The target is a bacterial ASCH domain-containing protein.

Target sequence: MMKFSKEYSKLTKKRFTTIRKNTRRYKPESIYDIITPKQKFRARIISREYITKKDITDFIALYDADCFYKRELIELLEKWYGEHFDDFVLITLERIDE

Starting antibody Fv, numbered sequentially along each chain: VH: QVQLQESGPGLVKPSETLSLTCTVSGFSVSNYPLHWVRQAPGKGLEWLGVISFIGKTDYNTPFTSRLTISVDTSKNQFSLKLSSVTAADTAVYYCARGGQGALDHWGQGTLVTVSS VL: EIVLTQSPDFQSVTPKEKVTITCRASQSVKSYLHWYQQKPDQSPKLLIKHASTLESGIPSRFSGSGSGTDFTLTINSLEAEDAATYYCQQDKGYPWTFGQGTKLEIK

All structures and binding effects described here are computed predictions rather than laboratory measurements.

Round 1 pairs heavy Gln100Glu with light Gly93Ser, and predicted binding surpasses that of the starting design. In CDR-H3, Gln100 only grazes target Tyr69, whereas glutamate lies against target Lys70, forms a salt bridge with it and makes a backbone hydrogen bond to target Asp58. In CDR-L3, Ser93 brushes target Arg71 where glycine has no lasting contact, and light Lys92 gains a backbone hydrogen bond to that arginine. The new charge pair is a plausible cause, although neither substitution is tested alone. Both carry forward into the current lead.

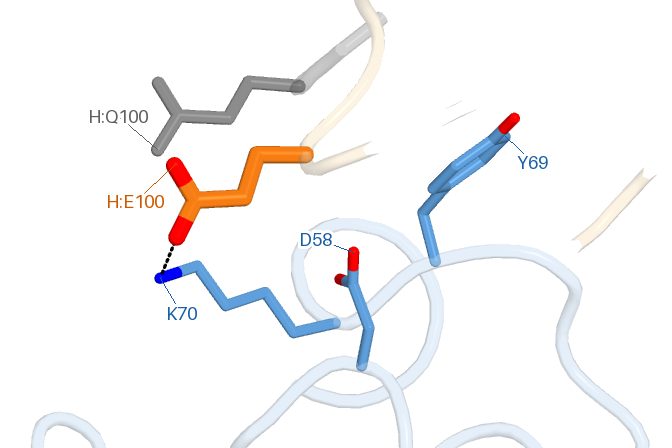
Heavy Gln100Glu beside target Asp58, Tyr69 and Lys70, with the old side chain gray, the new one orange and target residues blue. Only one of the repeated predictions is pictured each time, with dashes for its possible hydrogen bonds; the text follows the consensus of the predictions, so the two can differ.

Round 2 combines heavy Pro33Val and light Trp96Ile, after which modelled binding deteriorates sharply. In the current lead, Pro33 of CDR-H1 rests against target Phe68 and Tyr69, and Trp96 of CDR-L3 also meets Tyr69. The variant cannot be placed reliably on the target, so its contacts are unknown. Replacing both rings may dismantle the surface that holds this aromatic pair.

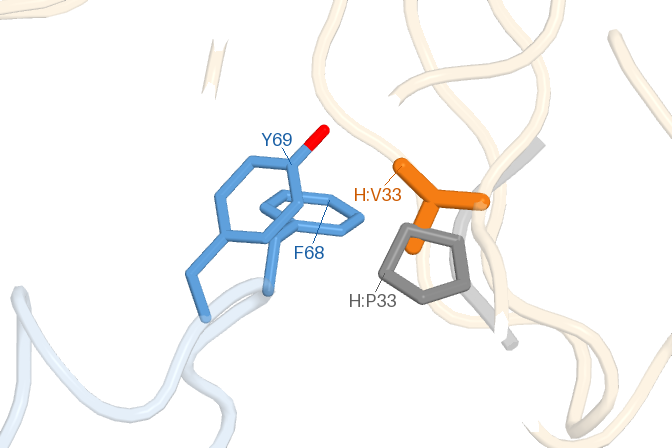
Heavy Pro33Val with target Phe68 and Tyr69.

Round 3 tries heavy Phe53Pro with heavy Glu100Asp, which together appear detrimental to predicted binding. Phe53 in CDR-H2 covers target Leu62 and Tyr63, while proline reaches only Leu62, although heavy Ile54 now contacts both. Asp100 loses the salt bridge to target Lys70 and the hydrogen bond to target Asp58. Either substitution could contribute to the decline.

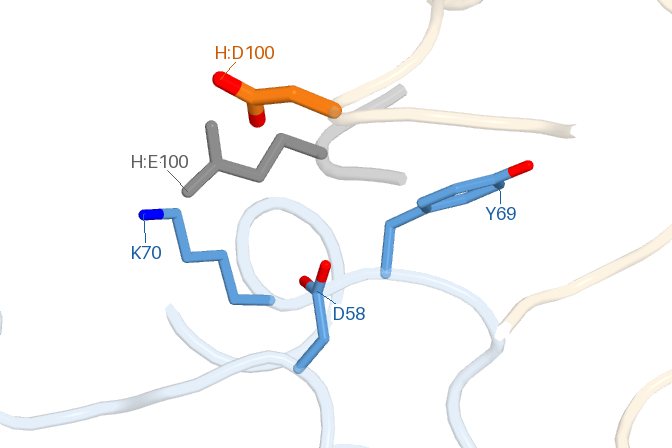
Heavy Glu100Asp near target Asp58, Tyr69 and Lys70.

Round 4 introduces light Lys92Asn, and the modelled complex suggests looser binding than in the current lead. Asparagine at this CDR-L3 position keeps the backbone hydrogen bond to target Arg71 and removes a positive charge beside it, but gives up the salt bridge to target Glu75. That attraction seems to outweigh any repulsion from the arginine.

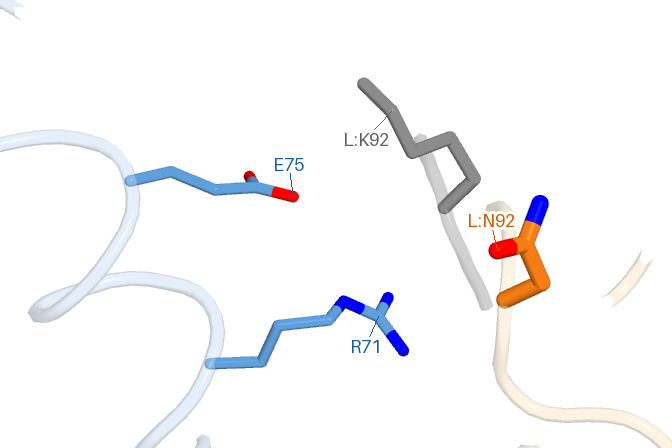
Light Lys92Asn with target Arg71 and Glu75.

Round 5 makes heavy Gly98Asn, which is expected to leave the antibody binding less tightly. Glycine in CDR-H3 only skims target Tyr69. Asparagine presses against the ring, but heavy His35 loses its packing there, and heavy Lys56 loses its hydrogen bond to the backbone of target Asp66. The added side chain probably disturbs an already close fit.

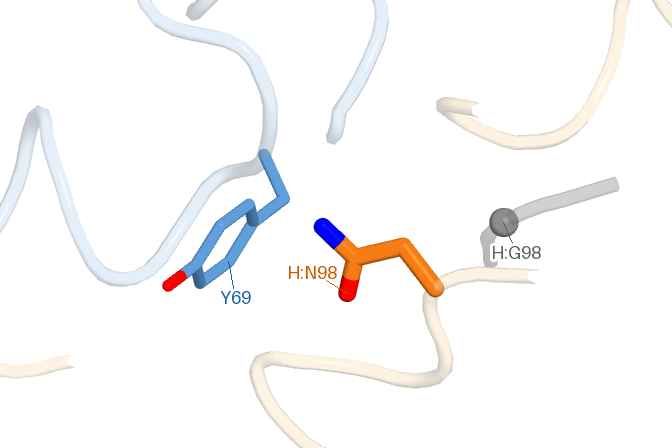
Heavy Gly98Asn beside target Tyr69.

Round 6 tests heavy Pro33Met, and computed binding trails that of the current lead. Methionine contacts target Phe68 and Tyr69, as proline does. CDR-H2 gains packing against target Phe59 and Leu62, but the hydrogen bonds from heavy Lys56 and Glu100 to target Asp66 and Asp58 disappear. Proline's compact, rigid ring may seat the loops better, which would also fit the valine result.

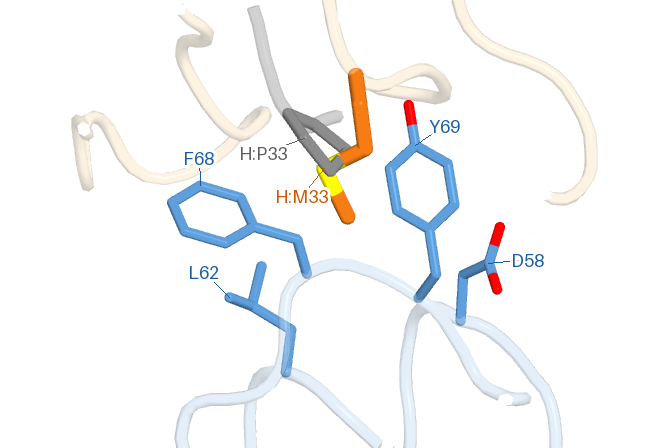
Heavy Pro33Met among target Asp58, Leu62, Phe68 and Tyr69.

Round 7 takes heavy Glu100Asp alone, and predicted binding deteriorates. Aspartate has the same charge but is one methylene shorter. It merely brushes target Tyr69 and Lys70, without glutamate's salt bridge or its backbone hydrogen bond to target Asp58. Charge apparently helps here only when the side chain has enough reach.

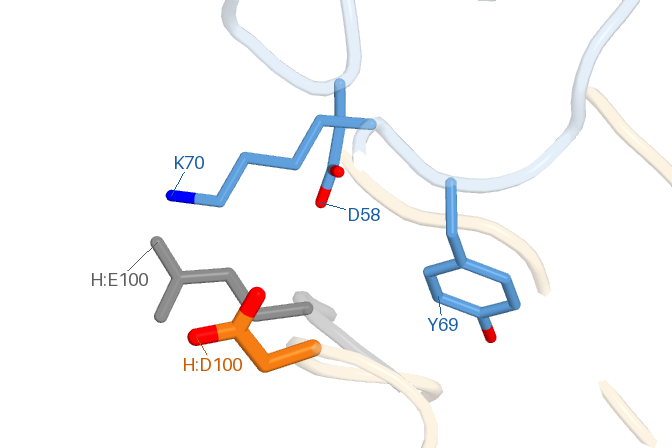
Heavy Glu100Asp with target Asp58, Tyr69 and Lys70.

Round 8 joins heavy Gly98Ile to heavy Glu100Phe, a pair that appears highly detrimental to modelled binding. No trustworthy bound arrangement emerges, so any explanation rests on the old contacts. Phenylalanine cannot form the salt bridge to target Lys70, and branched isoleucine may crowd target Tyr69 where glycine leaves room.

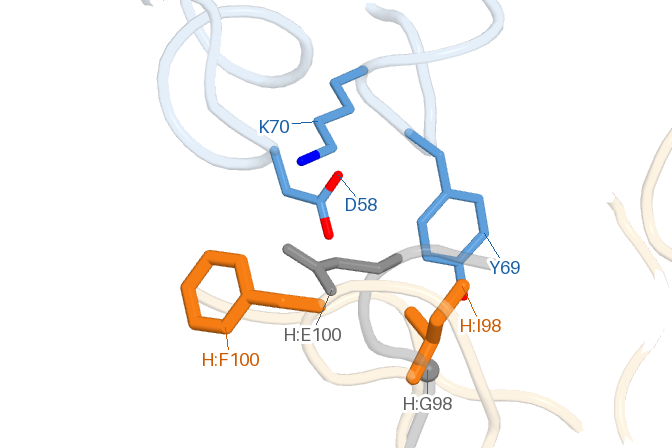
Heavy Gly98Ile and Glu100Phe laid onto the earlier design's pose, with target Asp58, Tyr69 and Lys70.

Round 9 examines heavy Gly98Tyr, and the modelled complex points to weaker binding. Unlike glycine, tyrosine lies against target Tyr69 and hydrogen bonds to target Arg71. As with asparagine, however, heavy His35 no longer packs against Tyr69, and here heavy Glu100 also loses its bond to target Asp58. New contacts from this position seem to cost more than they bring.

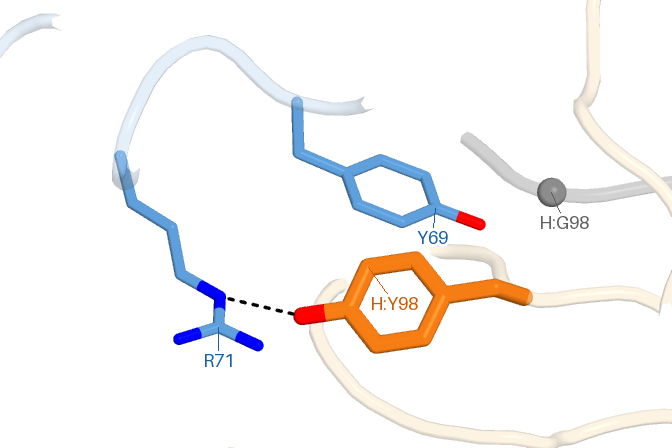
Heavy Gly98Tyr beside target Tyr69 and Arg71.

Round 10 brings together heavy Gly99Phe and light Asp91Tyr, and the antibody is predicted to bind less tightly. Phe99 in CDR-H3 makes only glancing contact with target Tyr69, much like glycine. Tyr91 in CDR-L3 retains the backbone hydrogen bond to target Arg71 but exchanges the salt bridge for packing. The lost charge pair is a reasonable suspect, though the two effects cannot be separated.

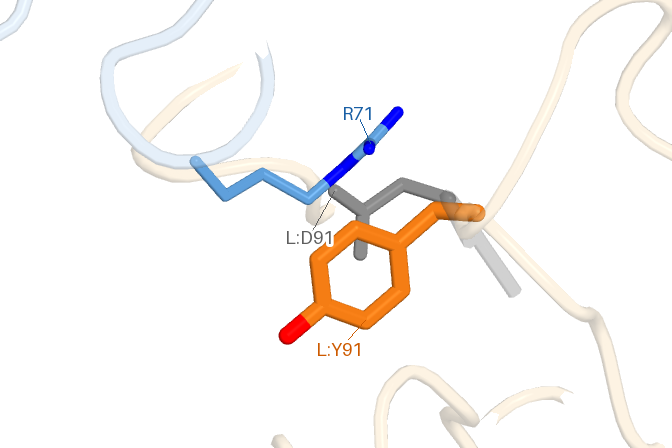
Light Asp91Tyr with target Arg71.

Round 11 makes light Asp91Arg, and predicted binding falls far behind that of the current lead. Both the salt bridge and the backbone hydrogen bond to target Arg71 vanish, leaving two positive side chains against each other. Heavy Lys56 and Glu100 also lose their hydrogen bonds, suggesting that the charge reversal unsettles the wider interface.

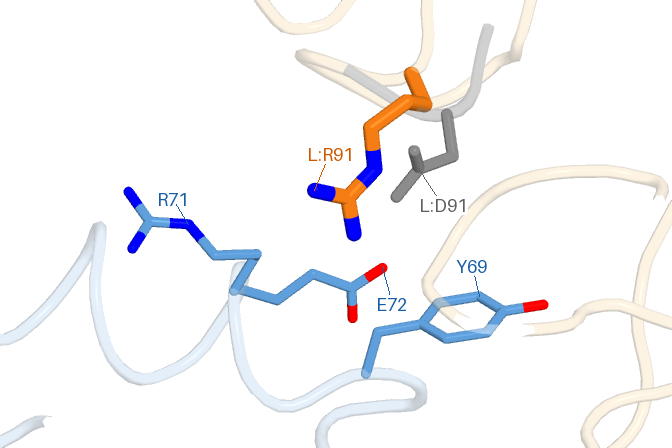
Light Asp91Arg among target Tyr69, Arg71 and Glu72.

Round 12 introduces heavy Asn31Phe, after which computed binding improves. Asparagine in CDR-H1 sits loosely near target Phe59, Leu62 and Tyr63, whereas phenylalanine settles against Phe59, with no contacts lost elsewhere. An aromatic ring likely suits this hydrophobic helix face better than a small polar amide. The substitution joins the current lead.

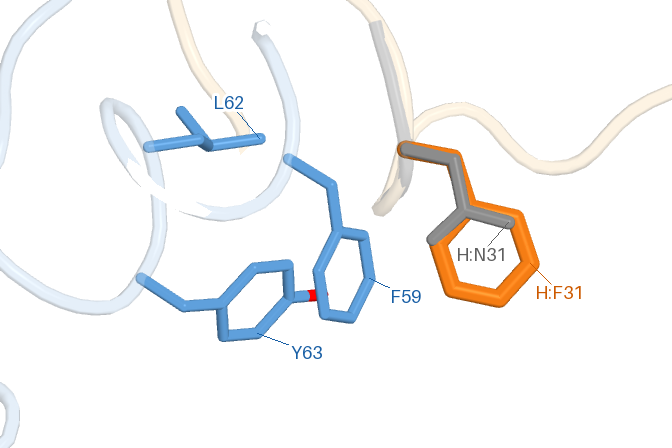
Heavy Asn31Phe with target Phe59, Leu62 and Tyr63.

Round 13 combines heavy Phe53Tyr and heavy Gly99Tyr, which appear beneficial to predicted binding. Tyr53 preserves phenylalanine's packing against target Leu62 and Tyr63, and Tyr99, like glycine, only grazes target Asp58 and Tyr69. The contacts do not explain the gain, and neither substitution can take sole credit. Both carry forward.

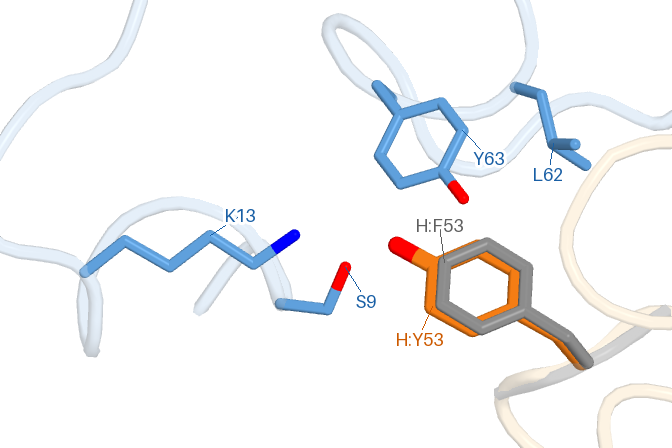
Heavy Phe53Tyr near target Ser9, Lys13, Leu62 and Tyr63.

Round 14 tries heavy Ser52Trp with heavy Asp58Trp, and the modelled complex suggests much looser binding. Both CDR-H2 positions contact target Phe68 before and after, and Trp52 also reaches target Leu62. Meanwhile, heavy Ser30 loses its backbone hydrogen bond to target Tyr63, and heavy Ile54 its packing against target Asp66. Two indole rings may be too bulky here, though the contacts only partly explain so large a drop.

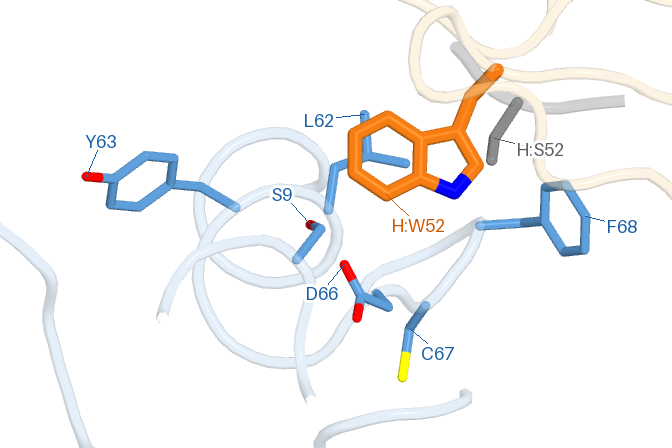
Heavy Ser52Trp among target Ser9, Leu62, Tyr63, Asp66, Cys67 and Phe68.

Round 15 pairs heavy Lys56Ile with light Asp91Ser, which is expected to leave the antibody binding far less tightly. Ile56 in CDR-H2 rests against target Asp66 and Phe68 but cannot donate lysine's hydrogen bond to the Asp66 backbone. Ser91 makes no stable contact, forfeiting both links to target Arg71. Target Tyr63 also loses its contacts with heavy Ser30 and Tyr53. Removing polar anchors from both chains probably outweighs the contacts gained, including those between light Tyr32 and target Glu75.

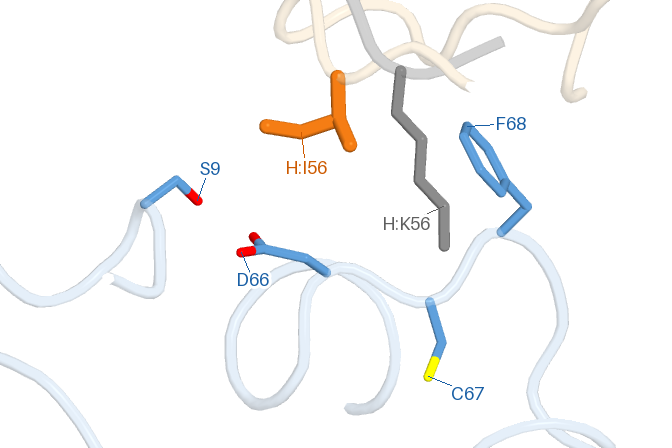
Heavy Lys56Ile with target Ser9, Asp66, Cys67 and Phe68.

The best design overall comes from round 13 and carries heavy Asn31Phe, Phe53Tyr, Gly99Tyr and Gln100Glu, plus light Gly93Ser. It is predicted to bind far better than the start, with a confidently modelled interface.

Final sequence: VH: QVQLQESGPGLVKPSETLSLTCTVSGFSVSFYPLHWVRQAPGKGLEWLGVISYIGKTDYNTPFTSRLTISVDTSKNQFSLKLSSVTAADTAVYYCARGYEGALDHWGQGTLVTVSS VL: EIVLTQSPDFQSVTPKEKVTITCRASQSVKSYLHWYQQKPDQSPKLLIKHASTLESGIPSRFSGSGSGTDFTLTINSLEAEDAATYYCQQDKSYPWTFGQGTKLEIK

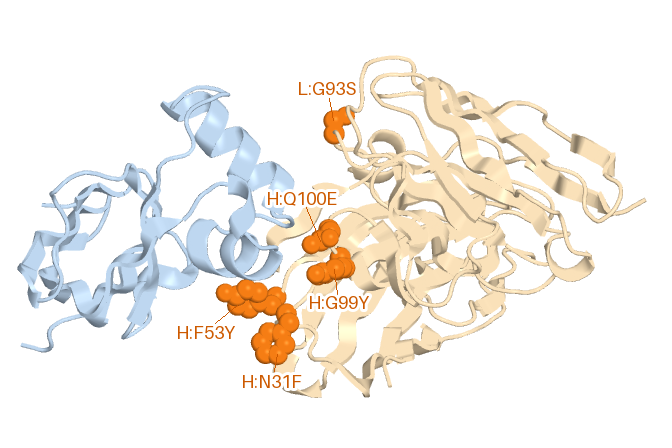
The whole final complex, with the target pale blue, the antibody pale orange and side chains that differ from the start as orange spheres.

The predictions favor a close-fitting cradle for target Phe68 and Tyr69. Heavy Pro33 touches both rings, heavy His35 and light Trp96 hold Tyr69, and heavy Val50, Ser52, Lys56 and Asp58 surround Phe68 together with light Tyr94. Aromatic side chains at heavy 31 and 53 suit the neighboring target patch of Phe59, Leu62 and Tyr63. Tyrosine at heavy 99 is supported only in combination with heavy Tyr53.

Around this core, the models prefer complementary charges with sufficient reach: heavy Glu100 for target Lys70, light Asp91 for target Arg71 and light Lys92 for target Glu75. Heavy Lys56 and light Tyr94 add hydrogen bonds to target Asp66 and Glu72, respectively. The predictions argue against shortening heavy Glu100, neutralizing these salt bridges and, especially, placing a positive charge at light 91. They also disfavor replacing heavy Pro33 or Gly98, or putting tryptophan at both heavy 52 and 58. Added packing appears most useful where it leaves the existing polar contacts intact.